Mutating a nanobody against a PTS-regulatory domain protein

The target is a PTS-regulatory domain protein from an unclassified Geomicrobium: MSIQERLELLLNGDVISQKAASITSKAADRLPKNASTDHVTMLVTHLATALTRMERGEELDKPAPALVKEVEAMSIKPEIQNELVWIEEQVGSNLPEEERIFLKIHYATLFNQ

The starting binder is a nanobody, numbered sequentially along its chain: QVKLEESGGGLVQAGGSLRLSCAASGSTIFISKIGWFRQAPGKEREFVADINIFDSGKYYADSVKGRFTIYRDNYKNTVYLQMNSLKPEDTAVYYCNAHNFKIGEDYWGQGTQVTVSS

In silico complex, binder last:
């Protein structure tokens, strides 16, 4: 199943919004050409769902404190920080710190970190 | 590596309840799902339930739907399986399982015995 087919499935089920689907599709286009399809699918599903929950005023899931410590100890590549900034520009606001933690995990699998 | 420690098993009468716990420690950064499998003597290990760490999505085997509830305590990095309306056929060793989505590998706890008497 392609990324576009995945997004269309989520849209048709009202799981994600049109805005979330558009931002997520563009985020996927920014990934390295050799990124694993499974890892891209994990990111796409998570990001589109999280953005939709934010738009709808729904509470996002929070990472366990131990997981936060693991991620904060990670030396992330500048490319990952660039992607997070770009997403915030598309959304028009800062991402909750808890969501930045999950996104760093997903992007770490995509940028060979 | 992630380490999984199960607890909460025991002996209970049919119709009773137990809560299993799976504490995850060590390297948890790429764990996408934590869940439970069970194995009765002479049978294959079977899926019971799991929870997705990123979105809290939950899946149940048909045989336990409506009786078992999986949930996690974000504060303690622990996943629970609340088992209600227990039947003798629920008797098994219950194993915690964690999936690392970066490398596609599964990790297992040592198991905890659940025995449901009639």
């Amino acid at each position: 199943m392609s990324i576009q087919e995945r997004l269309e499935l989520l849209l048709n089920g009202d799981v994600i919004s049109q805005k979330a689907a558009s931002i997520t599709s563009k985020a996927a286009d920014r990934l390295p050409k050799n990124a694993s399809t499974d890892h891209v699918t994990m990111l796409v599903t998570h990001l589109a769902t999280a953005l939709t929950r934010m738009e709808r005023g729904e509470e996002l899931d929070k990472p366990a404190p131990a997981l936060v410590k693991e991620v904060e100890a990670m030396s992330i590549k500048p490319e990952i920080q660039n992607e997070l900034v770009w997403i915030e520009e598309q959304v028009g606001s800062n991402l909750p710190e808890e969501e930045r933690i999950f996104l760093k995990i997903h992007y770490a699998t995509l940028f060979n970190q | 590596q992630v380490k999984l420690e199960e607890s909460g098993g025991g002996l209970v009468q049919a119709g009773g309840s137990l809560r299993l716990s799976c504490a995850a420690s060590g390297s948890t950064i790429f764990i996408s799902k934590i869940g439970w499998f069970r194995q009765a003597p002479g049978k294959e290990r079977e899926f019971v339930a799991d929870i997705n760490i990123f979105d809290s999505g939950k899946y149940y085997a048909d045989s336990v739907k409506g009786r078992f509830t999986i949930y996690r305590d974000n504060y303690k990095n622990t996943v629970y399986l609340q088992m209600n309306s227990l039947k003798p056929e629920d008797t098994a060793v219950y194993y915690c399982n964690a999936h690392n989505f970066k490398i596609g590998e599964d990790y297992w706890g040592q198991g905890t015995q659940v025995t449901v008497s009639s």

Every structure and binding effect here comes from computation rather than measurement.

Is predicted binding lower or higher with asparagine in place of the binder's Asp55, a CDR2 residue that grazes the target's Asp61? Higher, and this candidate becomes the running best. Asn55 lies lightly against the target's Arg53 and Asp61. The amide keeps the old shape without the negative charge, which probably eases repulsion from Asp61.

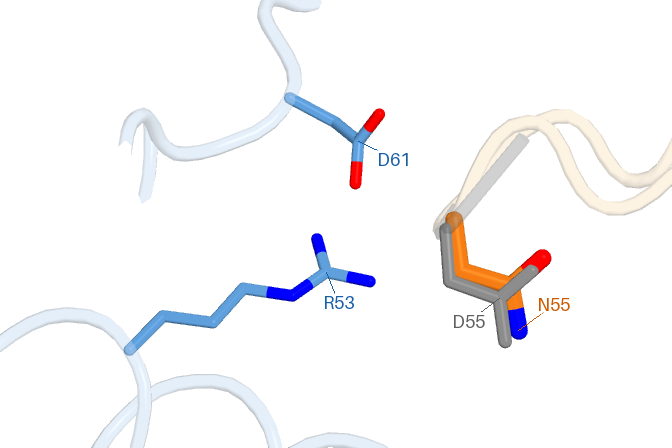
Asparagine in place of Asp55 near the target's Arg53 and Asp61, with the old side chain gray, the new one orange and target residues blue. In every panel, a dashed line is a polar contact in that particular model; the text goes by what most predictions agree on, which may be fewer bonds.

Now take tyrosine in place of Ile29 and leucine in place of Lys102. In CDR1, Ile29 nestles against the target's Leu67, Glu70, Val71, Met74 and Ile105; in CDR3, Lys102 rests on its Thr109 and hydrogen-bonds to His39 and Gln113. Does predicted binding rise? No, it falls sharply, and no reliable pose emerges. Tyrosine may crowd the hydrophobic patch, though either mutation could be responsible.

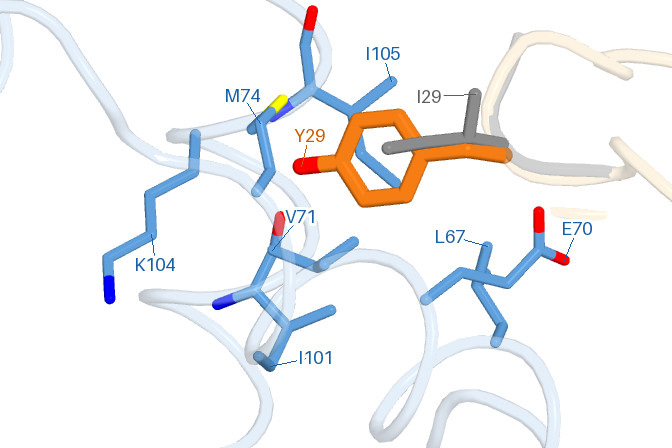
Tyrosine in place of Ile29, laid onto the earlier pose near the target's Leu67, Glu70, Val71, Met74 and Ile105.

Would leucine in place of Thr28, with arginine in place of Lys102, outcompete the running best? Thr28, in CDR1, hydrogen-bonds to the target's Glu70 through both backbone and side chain. No, it is predicted to lose. Arginine keeps lysine's contacts, but Leu28 retains only the backbone bond, and the binder's Phe30 leaves the target's Thr109. Either loss might matter.

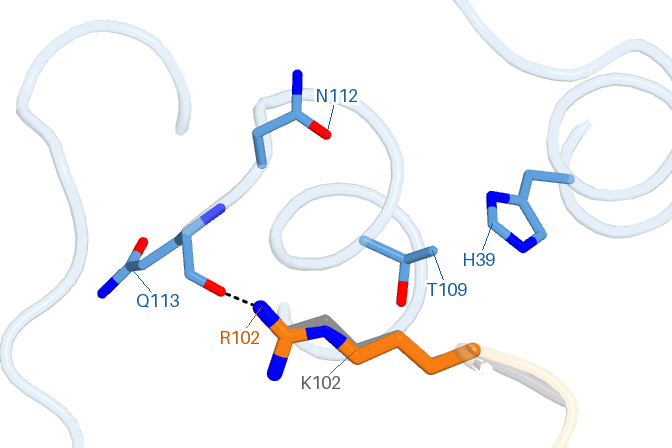
Arginine in place of Lys102, with the target's His39, Thr109, Asn112 and Gln113.

Consider aspartate in place of Ser32 and tyrosine in place of Phe101. Ser32, in CDR1, brushes the target's Met42, while Phe101, in CDR3, lies against its Met42, Ile105, His106 and Thr109 and makes a backbone hydrogen bond to His39. Is predicted binding lower or higher? Much lower, with no trustworthy placement. Both mutations bring extra polarity toward a largely greasy surface, which may be costly.

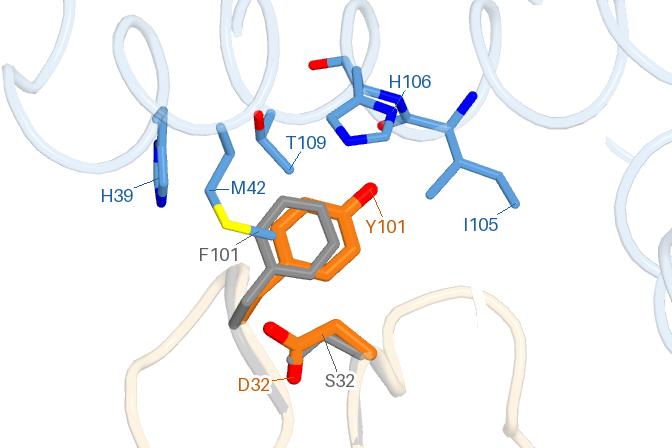
Tyrosine in place of Phe101 and aspartate in place of Ser32, laid onto the earlier pose near the target's Met42, Ile105 and His106.

Does predicted binding rise with methionine in place of Thr28 and tyrosine in place of Phe54? Thr28 holds the target's Glu70, and Phe54, in CDR2, presses against its Met42, Phe102, Ile105 and His106. No, it falls. Tyr54 loses Met42, Met28 keeps only the backbone bond, and the binder's Ile29 lets go of Glu70. Both loops seem less well seated.

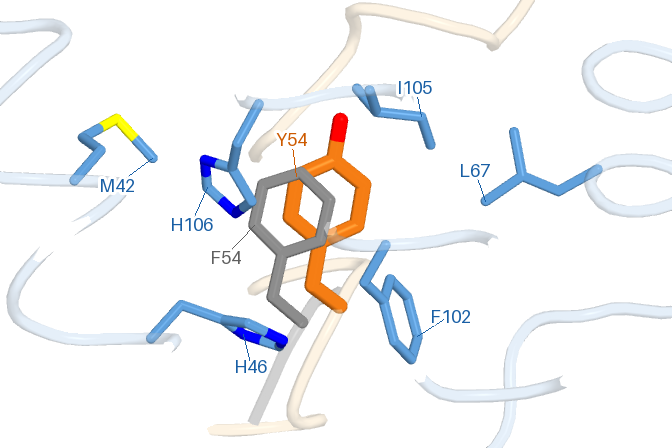
Tyrosine in place of Phe54, with the target's Met42, Phe102, Ile105 and His106.

The binder's Ser56, in CDR2, hydrogen-bonds to the target's Asp61. Would histidine in place of Ser56 outcompete the running best? No, it is expected to lose badly. His56 bonds to the backbone of the target's Lys62 instead. A short hydroxyl side chain suits a nearby carboxylate, and the larger ring apparently cannot reproduce that geometry.

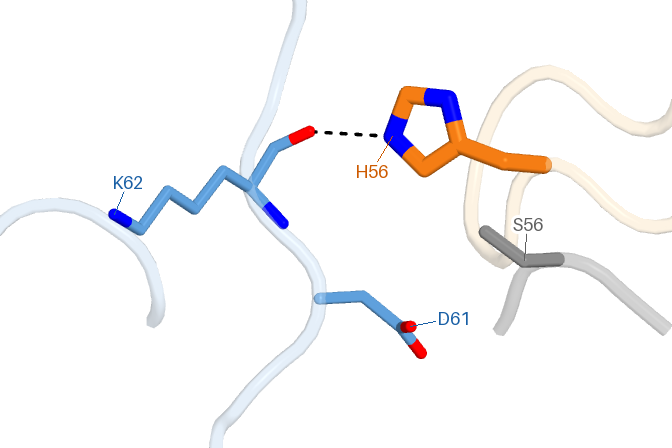
Histidine in place of Ser56, with the target's Asp61 and Lys62.

Is predicted binding lower or higher with histidine in place of Phe101, the ring that covers the target's Met42, Ile105, His106 and Thr109? Far lower, and the binder finds no dependable pose. This mutation stands alone, so it suggests that aromaticity is not enough: the site seems to need a nonpolar ring, which also fits the tyrosine result.

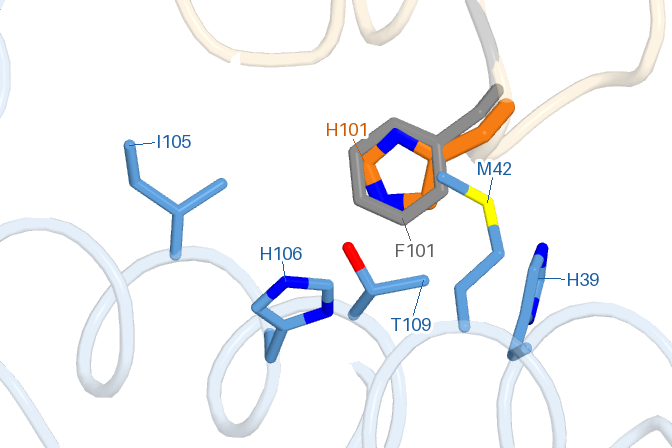
Histidine in place of Phe101, with the target's His39, Met42, Ile105, His106 and Thr109.

Take lysine in place of Thr28, beside the target's Glu70, and tryptophan in place of Lys102, beside its His39, Thr109 and Gln113. Does predicted binding rise? No, it drops steeply, leaving the pose uncertain. Lysine might have paired with the glutamate, but nothing confirms that. Tryptophan could be too bulky, although the two effects cannot be separated.

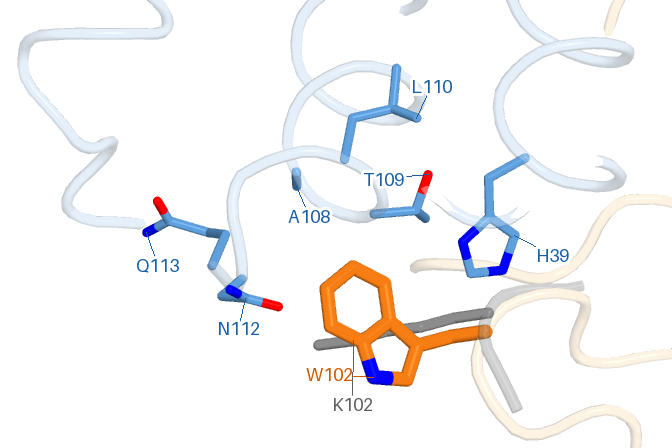
Tryptophan in place of Lys102, laid onto the earlier pose near the target's His39, Thr109 and Gln113.

Would proline in place of Ile53, a CDR2 residue that only skims the target's Phe102, outcompete the running best? No, it is predicted to lose by a wide margin, with no convincing complex. So faint a contact hardly explains that. Proline restricts the backbone and removes its amide hydrogen, so it may distort the loop.

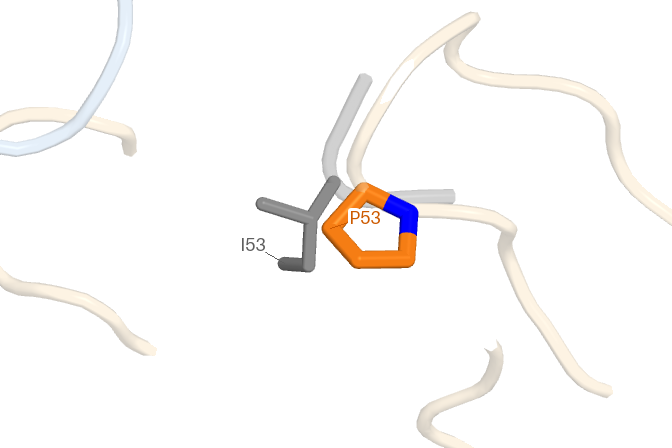
Proline in place of Ile53, with no target residue close enough to be drawn.

Now put glycine in place of Ser27 and serine in place of Thr28. In CDR1, Ser27 lightly touches the target's Glu70 and Thr28 hydrogen-bonds to it. Is predicted binding lower or higher? Much lower, and the docking is unresolved. Keeping a hydroxyl at position 28 does not suffice here; perhaps the two smaller residues leave the loop too flexible.

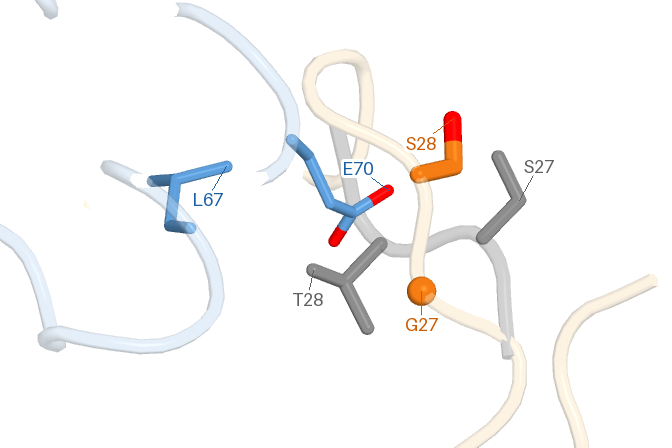
Serine in place of Thr28 and glycine in place of Ser27, laid onto the earlier pose near the target's Leu67 and Glu70.

Does predicted binding rise with glycine in place of Ser32 and leucine in place of Asn55? The serine just reaches the target's Met42, and the asparagine its Arg53 and Asp61. No, it falls a long way, without a credible pose. Leucine is a poor chemical match for charged neighbors, and glycine may loosen CDR1, but neither explanation is tested alone.

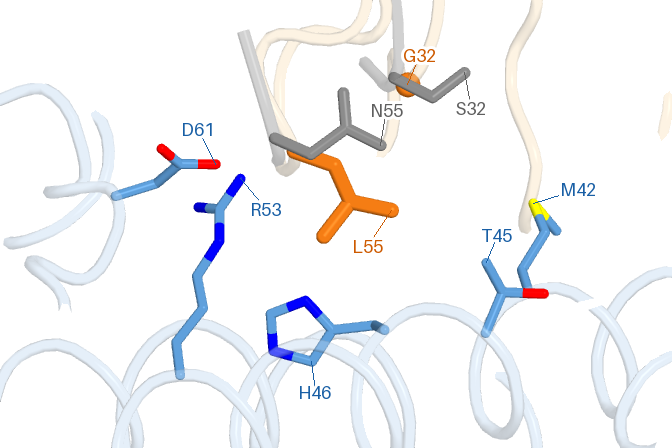
Leucine in place of Asn55 and glycine in place of Ser32, with the target's Met42, His46, Arg53 and Asp61.

Would leucine in place of both Thr28 and Ile29 outcompete the running best? These residues grip the target's Glu70 and the hydrophobic patch from Leu67 to Ile105. Yes, it is predicted to, and both leucines are carried forward. Their backbones still bond to Glu70, but Leu29 packs only against Met74, so the contacts do not explain the gain. Leu28 also appeared in a losing candidate, so its partner seems to matter.

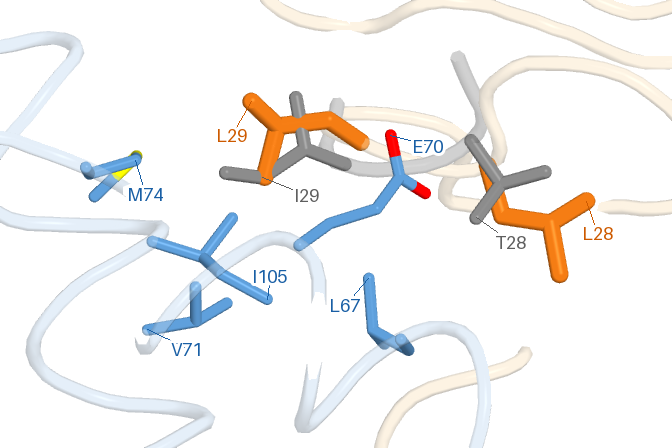
Leucine in place of Ile29 and Thr28, with the target's Leu67, Glu70, Val71, Met74 and Ile105.

Is predicted binding lower or higher with leucine in place of Ser32, at the edge of the target's Met42? Far lower. Leu32 makes no lasting contact with the target, and the binder's Phe54 loses Met42. With aspartate and glycine also appearing in poor candidates, serine's particular size and polarity may help arrange the surrounding loops.

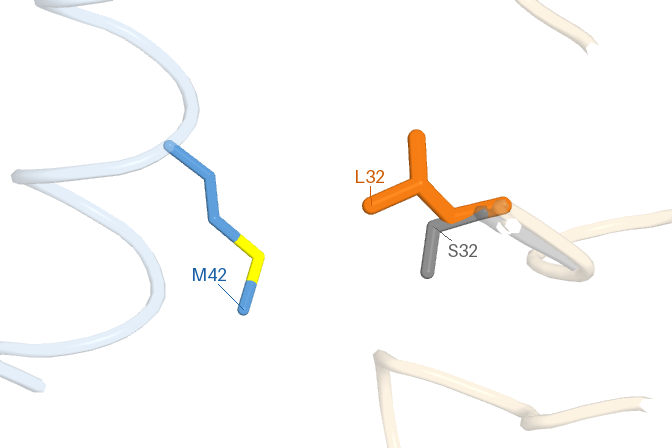
Leucine in place of Ser32, with the target's Met42.

Try isoleucine in place of both Leu28 and Leu29, whose backbones bond to the target's Glu70, with Leu29 also touching Met74. Does predicted binding rise? No, it falls. Yet the backbone bonds survive, Ile28 gains the target's Ala66 and Leu67, and Ile29 adds Leu67, Glu70 and Val71. More contact need not mean a better design; branching next to the backbone may suit this loop less well.

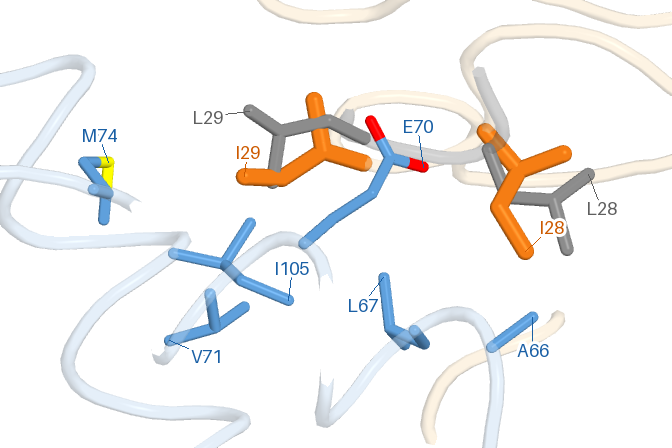
Isoleucine in place of Leu29 and Leu28, with the target's Ala66, Leu67, Glu70, Val71 and Met74.

Would glycine in place of Phe54, with asparagine in place of Gly104, outcompete the running best? Phe54 lies against the target's Met42, Phe102, Ile105 and His106, while Gly104, in CDR3, has no steady partner. Yes, it is expected to, and both mutations are kept. The ring's packing disappears, but Gly54 and Asn55 form backbone hydrogen bonds with the target's Asp61 and Arg53 respectively, and Leu29 reaches its Ile105. Glycine may let CDR2 settle differently. Asn104 makes no steady contact, though an indirect contribution remains possible.

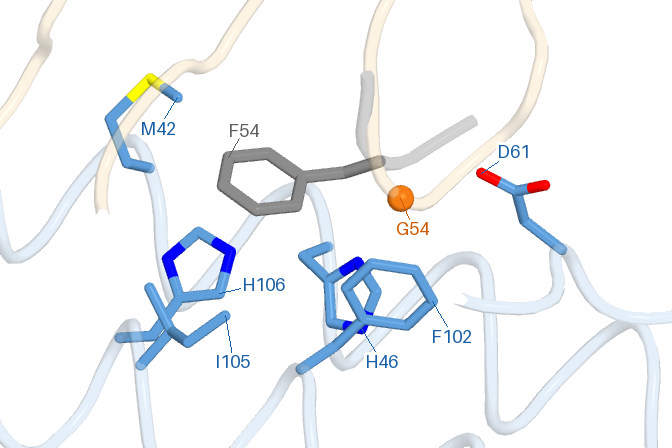
Glycine in place of Phe54, with the target's Met42, Asp61, Phe102, Ile105 and His106.

Is predicted binding lower or higher with phenylalanine in place of Gly54 and aspartate in place of Asn55, the residues now bonded to the target's Asp61 and Arg53? Neither; it is essentially the same, and the running best stays. The ring regains its old packing, while both backbone bonds go and Leu29 leaves the target's Ile105. The two arrangements seem to trade evenly, which cautions against crediting glycine alone for the previous gain.

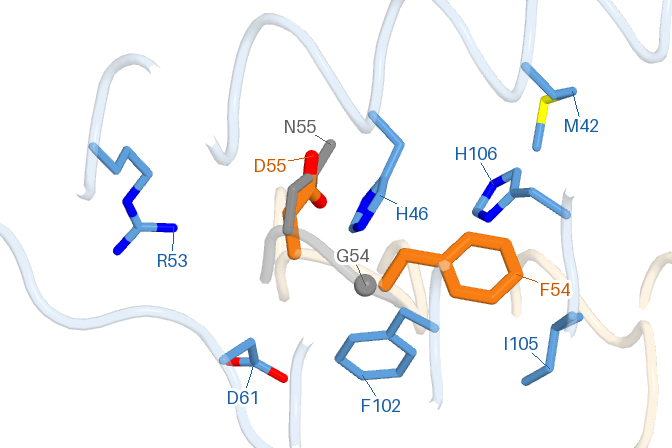
Phenylalanine in place of Gly54 and aspartate in place of Asn55, with the target's Met42, Arg53, Asp61 and Phe102.

Does predicted binding rise with phenylalanine in place of Leu28 and lysine in place of Gly54, whose backbones bond to the target's Glu70 and Asp61 respectively? No, it falls heavily. Phe28 keeps its bond, Leu29 gains packing against Glu70, and Lys54 reaches the target's His46 and Phe102. But position 54 and Ser56 both release Asp61, and Asn55 releases Arg53. Losing that network is the likeliest cost, though Phe28 may share the blame.

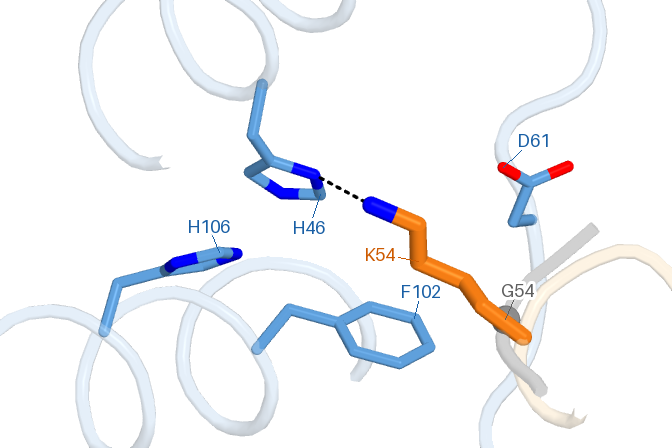
Lysine in place of Gly54, with the old binder laid onto the new pose near the target's His46, Asp61 and Phe102.

The best design overall carries Leu28, Leu29, Gly54, Asn55 and Asn104, and is predicted to bind far better than the start, with a confidently modelled interface: QVKLEESGGGLVQAGGSLRLSCAASGSLLFISKIGWFRQAPGKEREFVADINIGNSGKYYADSVKGRFTIYRDNYKNTVYLQMNSLKPEDTAVYYCNAHNFKINEDYWGQGTQVTVSS

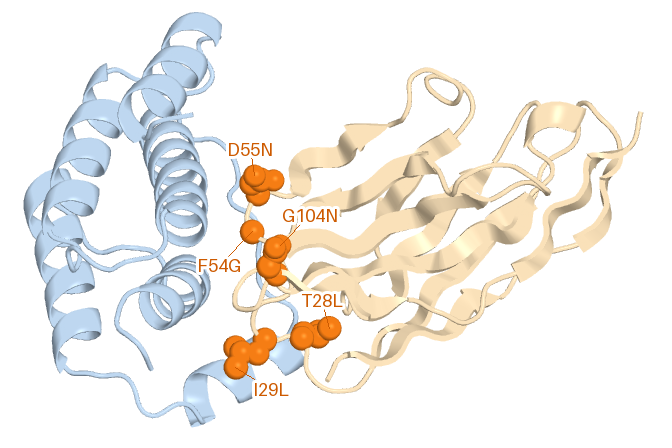
The whole final complex, with the target pale blue, the binder pale orange and the side chains that differ from the start as orange spheres.

What, then, does this target want? The predictions favor nonpolar rings on its helical surface: the binder's Phe101 against Met42, Ile105, His106 and Thr109, and Phe30 against Ile105, Ala108 and Thr109. The backbones of binder residues 101 and 102 hold the target's His39, and no candidate replacing Lys102 improved. In CDR1, they favor paired leucines at 28 and 29, whose backbones join Ser27 in bonding to the target's Glu70, with Leu29 against its Met74 and Ile105.

Around the target's Asp61 and Arg53, they favor the compact Gly54, Asn55 and Ser56, although phenylalanine and aspartate at 54 and 55 do about as well together. The binder's framework helps too, with Lys76 forming a salt bridge to Asp61. The predictions argue against a polar ring at binder position 101, histidine at 56, proline at 53 and replacing Ser32, and against judging a design by how much of the target it touches.